Mutations in a minibinder against a Pseudofrankia polyketide cyclase

A tryptophan set beside a glycine in one helix marks this site on a polyketide cyclase from unclassified Pseudofrankia. Another helix, neighbouring strands and loops complete the surface. All structures and binding effects described here were computed, and none was measured.

Target sequence: MASIEESVEVSASPDEAWEWIATGPGLSAWFVSATVEPGAAGSVTLTFAPGAAGTMPIVEWSPPSRFRFGAAPGQEGRAHDFTVSATAGGSRVRLLDDGVAPEQAEQTALGWRGLLSRLAAVVDASTGPAGRRP

Starting binder, 76 residues: DDADDDEDDDEITTKLRSYVMSLIYLDKEELEKKLPAMKKLVKKYEKLANSEAVRDELKFQKEFLEEYEEYLKENR

Backbone model:
Amino acid sequence: MASIEESVEVSASPDEAWEWIATGPGLSAWFVSATVEPGAAGSVTLTFAPGAAGTMPIVEWSPPSRFRFGAAPGQEGRAHDFTVSATAGGSRVRLLDDGVAPEQAEQTALGWRGLLSRLAAVVDASTGPAGRRP
Amino acid sequence: DDADDDEDDDEITTKLRSYVMSLIYLDKEELEKKLPAMKKLVKKYEKLANSEAVRDELKFQKEFLEEYEEYLKENR
């Protein structure tokens, strides 16, 4: 199994970036339709298509810096592991997609780069004076 | 084009984004099979969009699919 690591800088503080990553409305705005029951005993449900949804346990929950759902570190299975850290211009959001089949790794990584670019675009538009730049 | 007229554009584009983003979980063979239909749907809704925000989202989805199309061409 492979792990994919991708990151992006956003112009929002770590607390603001956290809202885009670790809430249902936040994930739904850039990724897929999602709900989040917050906290270390919570869960994430992702809906990809009608009848195609998955619910995963939260296994790391350290607002505003770390959020992992799916398999615990070192265990078999798929997991999405987000880290948020402060930068001079705002925050860095890092995704580790853990437990990816090696033959899928390149196309999955390409997809995450596109998705994280979208995350930065929607976050940066929300921090601008009218929400959207010309 | 038989979409429910009662759905607003945000609901439609959110559903479509979930379908398009699920491609990240596919192997190459399945991606090749599904990509043309997804491109067609995004183009259709791009022409029907009624707001700048919805058009920007569909533009992102279109570009996302084009990156996969380019990837598949380069890796044949």

The binder met the target through its first and third helices. In each round, a script mutated the parent sequence, meaning the best design up to that point, and the variant was compared with it. All mutations were in the binder.

Round 1. Aspartate 27 was changed to proline and tyrosine 68 to histidine. Asp27, in a loop, had grazed target Gln104 and Gln107. Tyr68, in helix 3, had packed on target Gln107 and Leu110 and hydrogen-bonded to the backbone of Gln107 and Gly111. The variant outperformed the start in silico and became the parent sequence. His68 kept only the Leu110 contact, while the backbone of binder Leu23 gained a hydrogen bond to Gln107. Proline may have stiffened the loop, but neither mutation was tested alone.

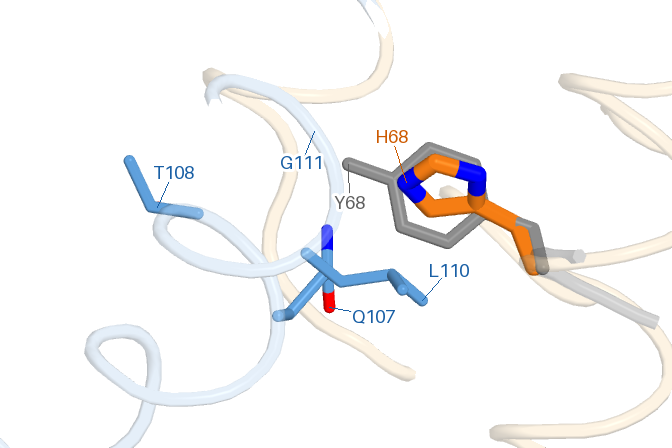
Tyrosine 68 to histidine near target Gln107, Leu110 and Gly111, with the old side chain gray, the new one orange and target residues blue. In every panel, a dashed line is a polar contact in that particular model; the text counts only contacts that most of the models share.

Round 2. Phenylalanine 64, which lay against target Gly111 and Gly114 from helix 3, was changed to methionine. The predicted effect was strongly negative. Met64 kept both contacts and reached target Leu110. Glycines leave a helix backbone exposed, and a flat ring probably covered it better than a flexible chain.

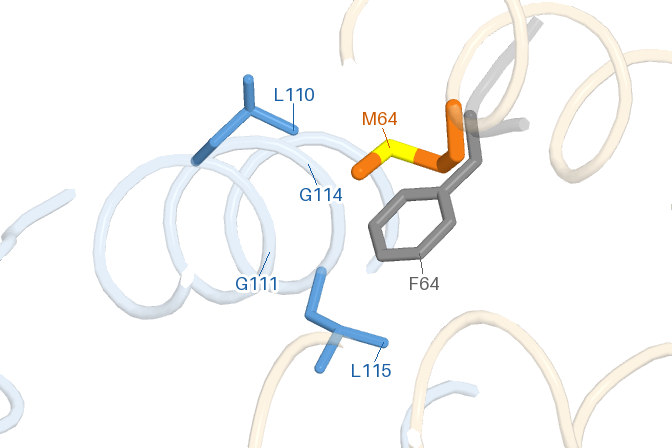
Phenylalanine 64 to methionine, with target Leu110, Gly111, Gly114 and Leu115.

Round 3. Serine 18 became glycine and histidine 68 became phenylalanine. Ser18, in helix 1, had hydrogen-bonded to target Ser33 and packed on Val32 and Phe48; His68 had touched target Leu110. The modelled interaction got weaker. Gly18 lost the hydrogen bonds, while Phe68 added packing on target Gln107. The missing hydroxyl and glycine's poor helix propensity were plausible causes, though Phe68 may have contributed.

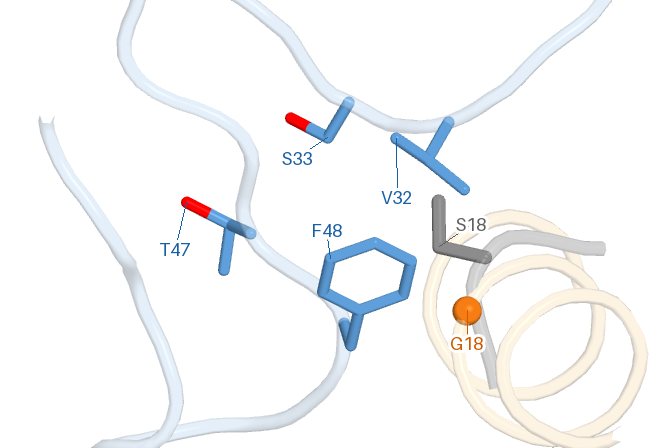
Serine 18 to glycine, with target Val32, Ser33, Thr47 and Phe48.

Round 4. Tyrosine 71, resting on target Glu106, Gln107 and Leu110 from helix 3, was mutated to leucine. This variant underperformed badly in silico. Leu71 touched the same residues, so the contacts did not explain the drop. A broad ring with a polar tip may suit this partly polar patch better.

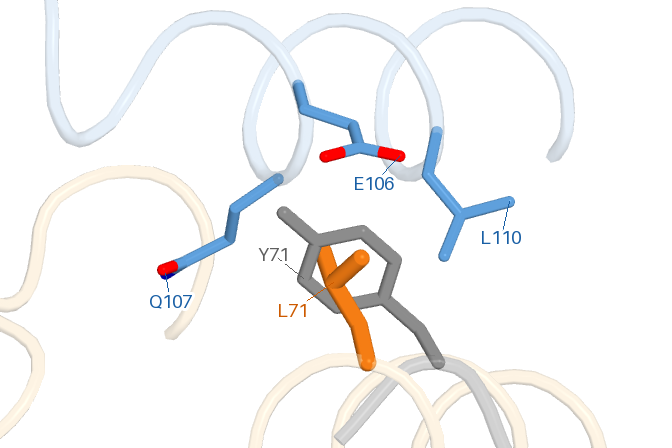
Tyrosine 71 to leucine, with target Glu106, Gln107 and Leu110.

Round 5. In helix 1, lysine 15 became arginine and isoleucine 24 became valine. Lys15 had brushed target Phe48. Ile24 had packed on target Gly111 and Trp112, with a backbone hydrogen bond to Thr108. The pair was expected to hurt binding. Arg15 stayed peripheral and Val24 retained the contacts, although the shorter valine may have filled the space less well.

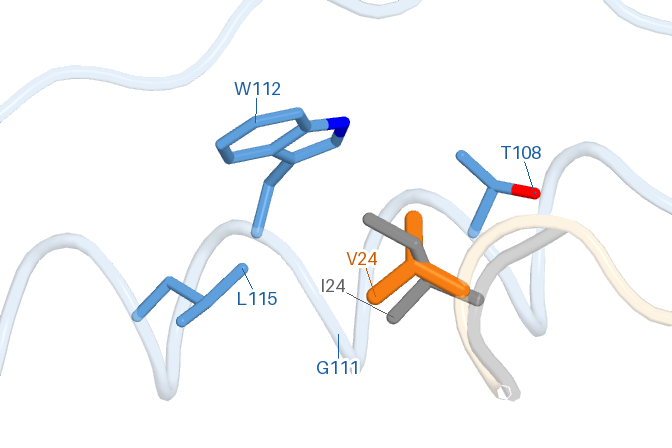
Isoleucine 24 to valine, with target Thr108, Gly111, Trp112 and Leu115.

Round 6. Leucine 26, a loop residue whose backbone hydrogen-bonded to target Gln104 and Gln107, was changed to valine. The modelled interaction became much weaker. Val26 kept only the bond to Gln104. Valine branches close to the backbone and may have strained the loop.

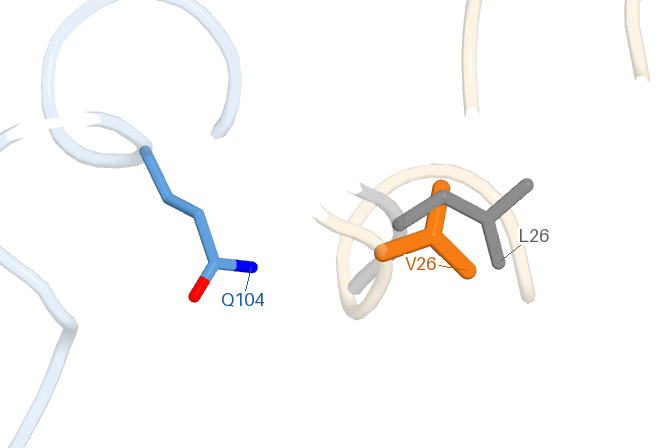
Leucine 26 to valine, with target Gln104.

Round 7. Methionine 21, packed on target Val32 and Leu115 from helix 1, was mutated to alanine. The predicted effect was positive, and this became the parent sequence, retaining Pro27 and His68. Ala21 touched target Phe31 instead. Binder Arg17 traded some backbone hydrogen bonds for packing on target Ala29 and Phe31, and binder Ile24 reached Leu115. The smaller side chain probably let the helix settle more snugly.

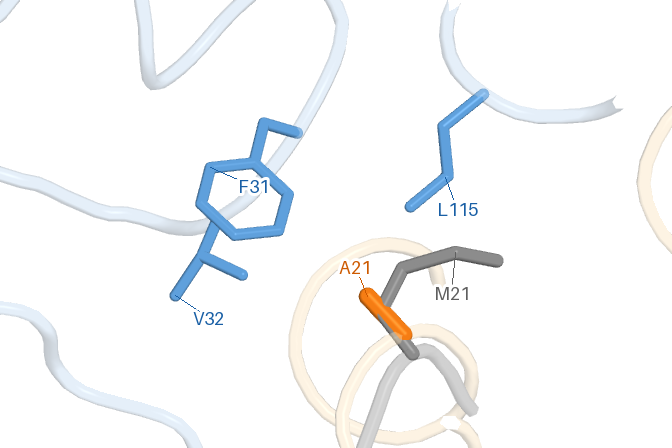
Methionine 21 to alanine, with target Phe31, Val32 and Leu115.

Round 8. Isoleucine 24 to valine was combined with histidine 68 to phenylalanine. Ile24 had packed on target Gly111, Trp112 and Leu115, and His68 on Leu110. The variant underperformed in silico. Val24 gained packing on target Thr108 but lost Leu115, while Phe68 spread onto Gln107 and Gly111. Valine's shorter reach fitted round 5 too, but neither round isolated it.

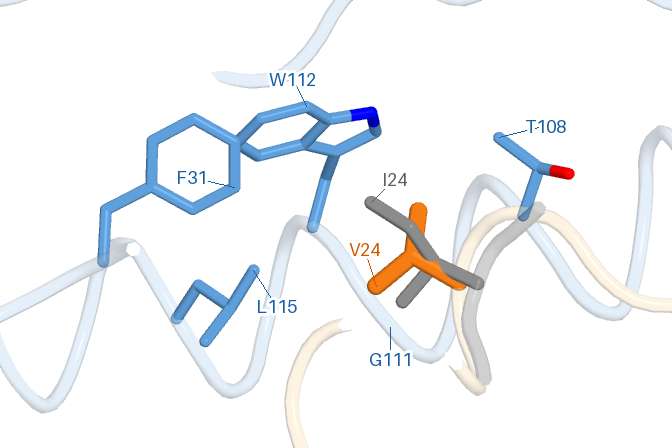
Isoleucine 24 to valine, with target Phe31, Thr108, Gly111, Trp112 and Leu115.

Round 9. Arginine 17 in helix 1 was changed to lysine. It had hydrogen-bonded to the backbone of target Ser28 and Ala29 and packed on Ala29, Trp30 and Phe31. The predicted effect was negative. Lys17 lost the Ala29 bond and the Trp30 contact. Charge alone seemed insufficient, probably because arginine's broad guanidinium group can bridge neighbouring carbonyls.

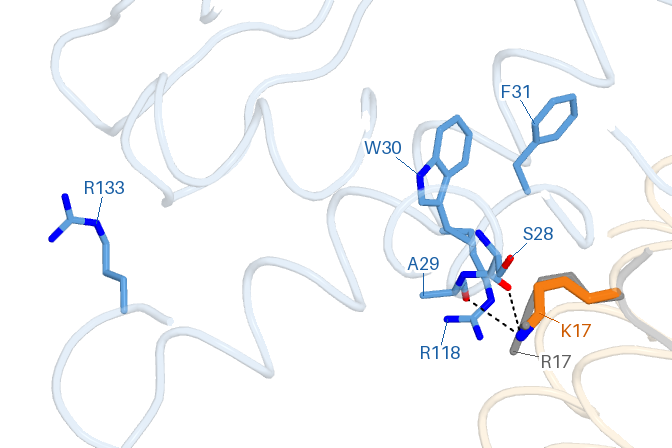
Arginine 17 to lysine, with target Ser28, Ala29, Trp30 and Phe31.

Round 10. Phenylalanine 64 became methionine and histidine 68 became phenylalanine. Phe64 had covered target Gly111, Gly114 and Leu115, and His68 had touched Leu110. The modelled interaction weakened sharply. Met64 retained only Gly114, while Phe68 added Gln107. Given round 2, removing the ring at position 64 could have accounted for the loss.

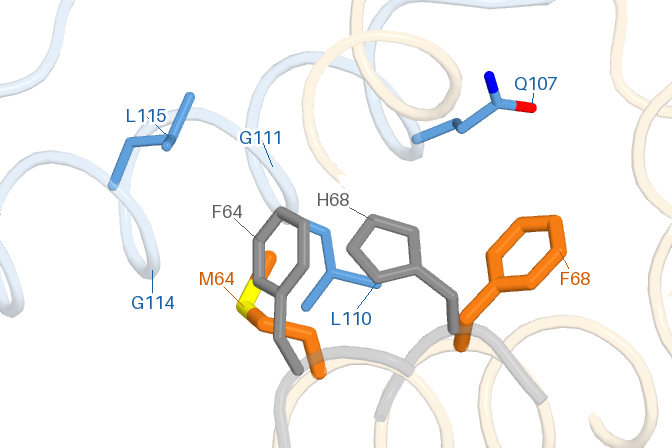
Phenylalanine 64 to methionine and histidine 68 to phenylalanine, with target Gln107, Leu110, Gly111, Gly114 and Leu115.

Round 11. Lysine 28 in helix 2 was mutated to aspartate, and glutamate 67 in helix 3 to methionine. They had only skimmed target Gln107 and Leu110, respectively. Together the mutations were expected to hurt. Met67 packed on Leu110, but binder Leu26 lost its backbone bond to Gln107. The charge reversal may have disturbed the adjoining loop, though the two effects could not be separated.

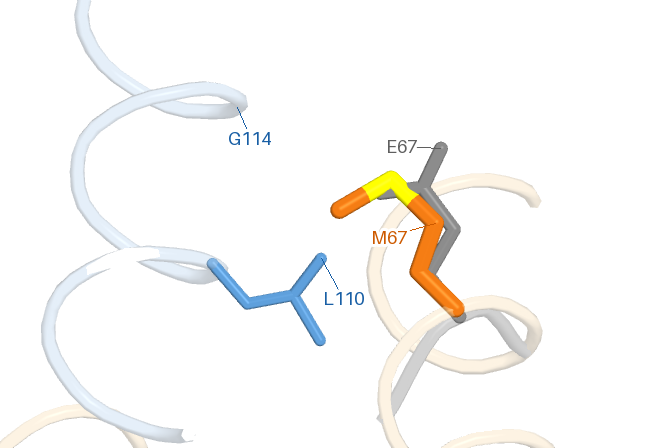
Glutamate 67 to methionine, with target Leu110 and Gly114.

Round 12. Serine 18, which bonded to the backbone of target Ser33 and packed on Val32 and Phe48, became threonine. The variant underperformed in silico. Thr18 made more contact with Ser33, but the backbone hydrogen bond between binder Tyr19 and target Phe48 disappeared. The added methyl group may have nudged the helix away from that strand.

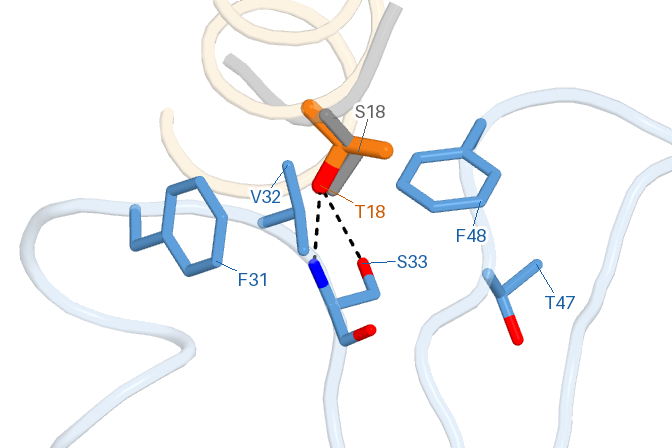
Serine 18 to threonine, with target Val32, Ser33, Thr47 and Phe48.

Round 13. Lysine 28, at the fringe of target Gln107, was changed to alanine, and histidine 68, on target Leu110, to phenylalanine. The predicted effect was negative. Ala28 remained marginal and Phe68 added Gln107 and Gly111. The binder lost its Tyr19 bond to target Phe48 and its Asp56 salt bridge to target Arg118, but which mutation was responsible was unclear.

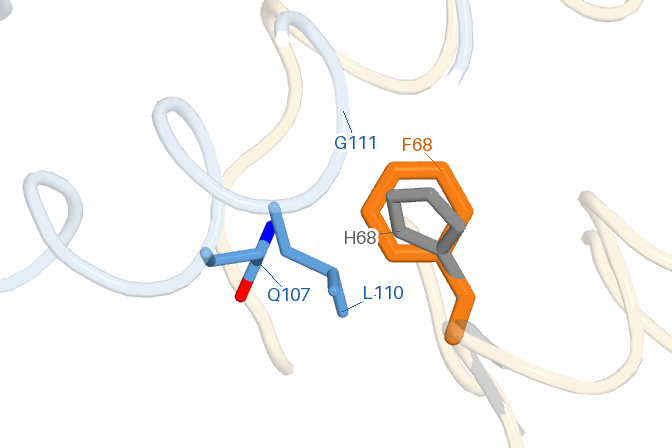
Histidine 68 to phenylalanine, with target Gln107, Leu110 and Gly111.

Round 14. Arginine 17 to lysine was paired with tyrosine 71 to leucine. Arg17 had engaged target Ser28 through Phe31, and Tyr71 had lain on Glu106, Gln107 and Leu110. The modelled interaction got far weaker. Lys17 held on to Ala29 and met the like-charged target Arg118, while Leu71 kept the tyrosine's partners. Each mutation had been unfavorable alone, so both probably contributed.

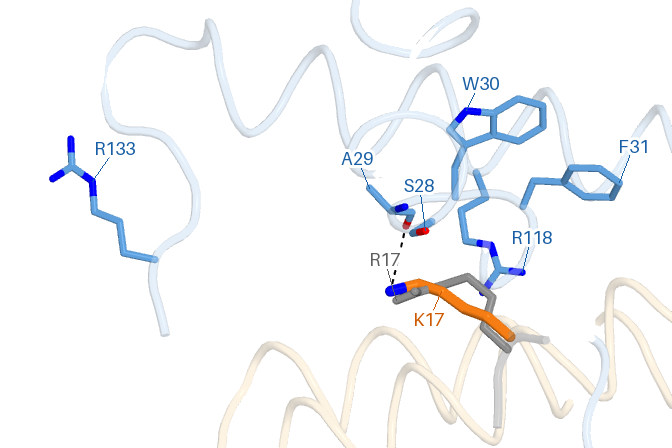
Arginine 17 to lysine, with target Ser28, Ala29, Trp30, Phe31 and Arg118.

Round 15. Arginine 17 became lysine and histidine 68 became phenylalanine. Their target partners had been Ser28 through Phe31, and Leu110, respectively. The predicted effect was strongly negative. Lys17 contacted only Ala29, and Phe68 added Gln107. The drop exceeded that for lysine alone, suggesting that Phe68 carried a cost despite its extra packing.

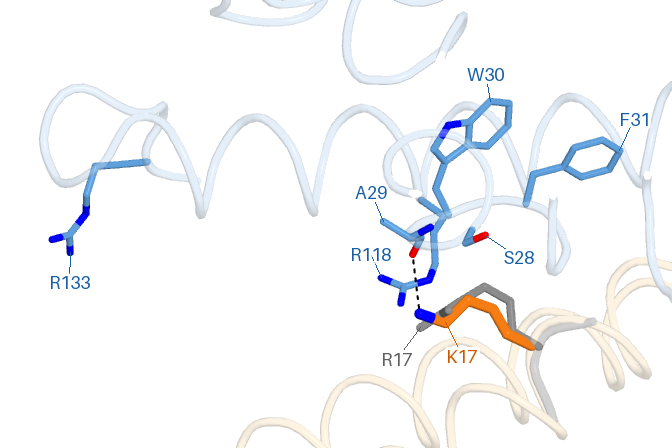
Arginine 17 to lysine, with target Ser28, Ala29, Trp30 and Phe31.

Round 16. Leucine 26 was mutated to valine and lysine 28 to alanine. The Leu26 backbone had bonded to target Gln104 and Gln107, and Lys28 had grazed Gln107. The variant underperformed by a wide margin in silico. These contacts persisted, although the binder's Tyr19 bond and Asp56 salt bridge were lost. Round 6 pointed to valine as the likelier cause.

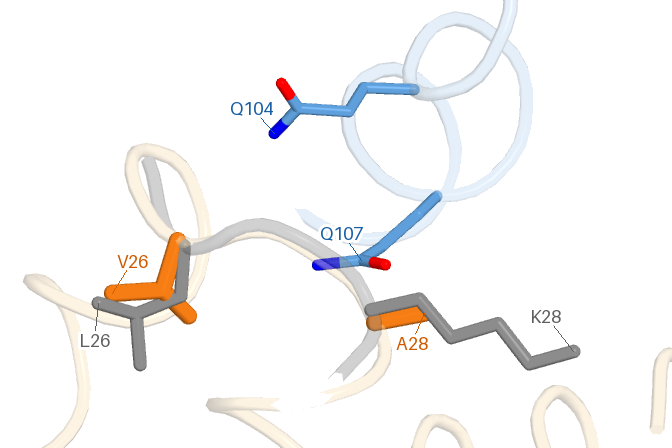
Leucine 26 to valine and lysine 28 to alanine, with target Gln104 and Gln107.

Round 17. Leucine 26, with its backbone bonds to target Gln104 and Gln107, was changed to valine alone, now in the Ala21 parent sequence. The mutation was expected to hurt greatly. The contacts were unchanged and offered no explanation. Leucine may instead have supported the loop's shape or the binder's own packing.

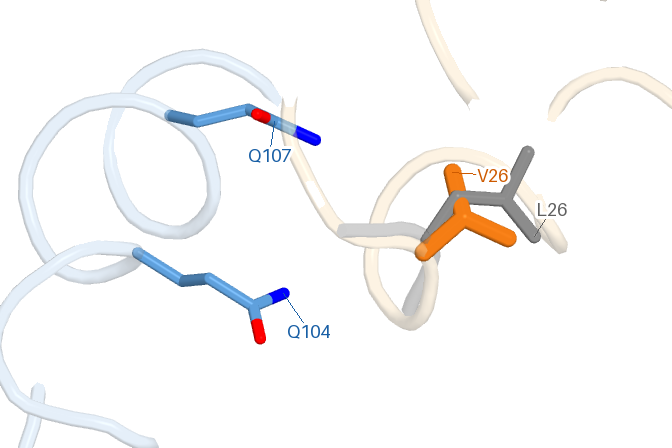
Leucine 26 to valine, with target Gln104 and Gln107.

Round 18. Serine 22, which sat against target Phe48 in the binder's first helix, became lysine. The modelled interaction was much weaker. Lys22 still touched Phe48, but binder Tyr19 lost its backbone bond to that residue and Asp56 its salt bridge. A long, charged side chain probably fitted poorly beside the ring.

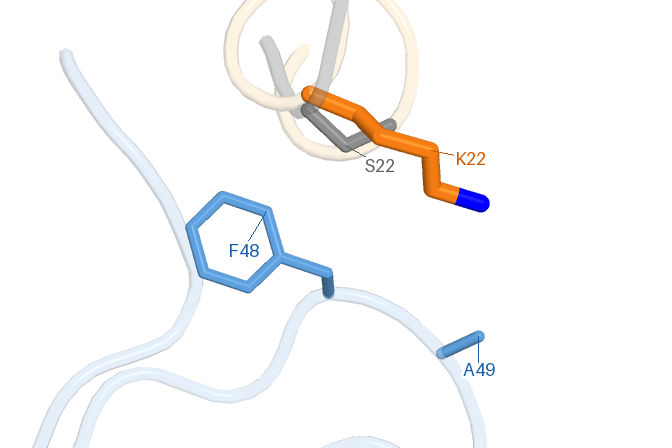
Serine 22 to lysine, with target Phe48 and Ala49.

Round 19. Phenylalanine 64, lying over target Gly111, Gly114 and Leu115, was changed to tyrosine. The predicted effect was negative. Tyr64 preserved the packing and hydrogen-bonded to the Gly111 backbone, while the binder's Asp56 salt bridge was lost. Keeping a ring seemed less costly than using methionine, but the new bond may not have repaid burial of a hydroxyl.

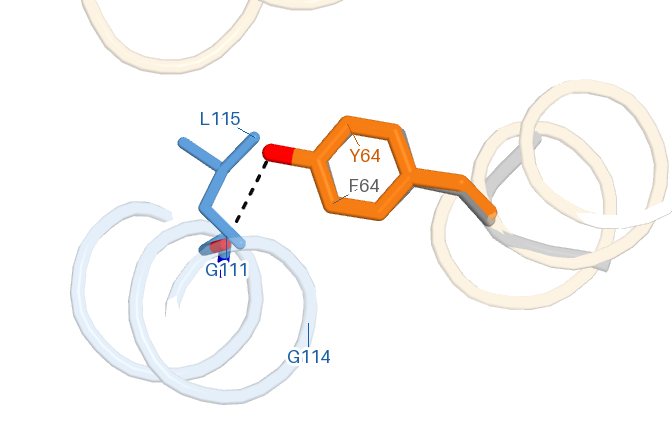
Phenylalanine 64 to tyrosine, with target Gly111, Gly114 and Leu115.

The best design came from round 7 and carried aspartate 27 to proline, tyrosine 68 to histidine and methionine 21 to alanine. It outperformed the start in silico, and its interface was predicted with confidence.

Final sequence: DDADDDEDDDEITTKLRSYVASLIYLPKEELEKKLPAMKKLVKKYEKLANSEAVRDELKFQKEFLEEHEEYLKENR

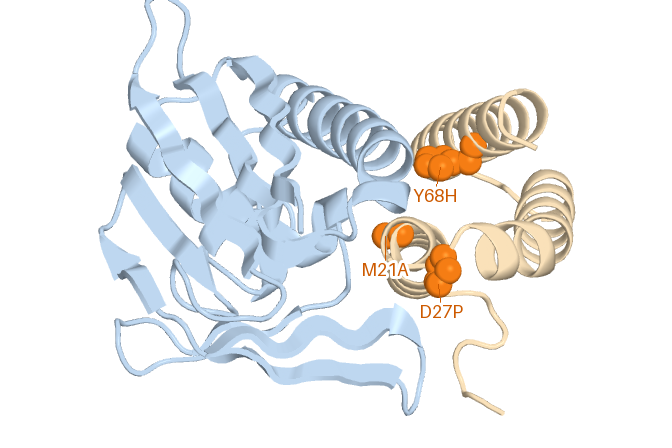
The final complex, with the target pale blue, the binder pale orange and side chains that differ from the start as orange spheres.

In binder helix 1, the predictions favored arginine at 17 against the target backbone at Ser28 and Ala29, serine at 18 and 22 beside target Phe48, and a small alanine at 21 near target Phe31. Isoleucine at 24 appeared to suit target Trp112 and Leu115, although valine was never tested alone. In the loop, leucine was strongly preferred to valine at 26.

In helix 3, the predictions favored phenylalanine at 64 over the target's exposed glycines and tyrosine at 71 on target Glu106, Gln107 and Leu110. His68 and Pro27 were supported as a pair. Binder Tyr25 on target Phe48, Arg78 and His80, Phe60 on target Gly114 and Arg118, and the salt bridges from binder Asp56 and Glu57 to Arg118 also formed part of the modelled interface but were never varied.

The predictions argued against losing the rings at 64 and 71, lysine at 17 or 22, branching next to the backbone at 18 or 26, and probably phenylalanine at 68. Extra contacts alone were a poor guide, since the predictions favored side chains whose size and shape matched the surface.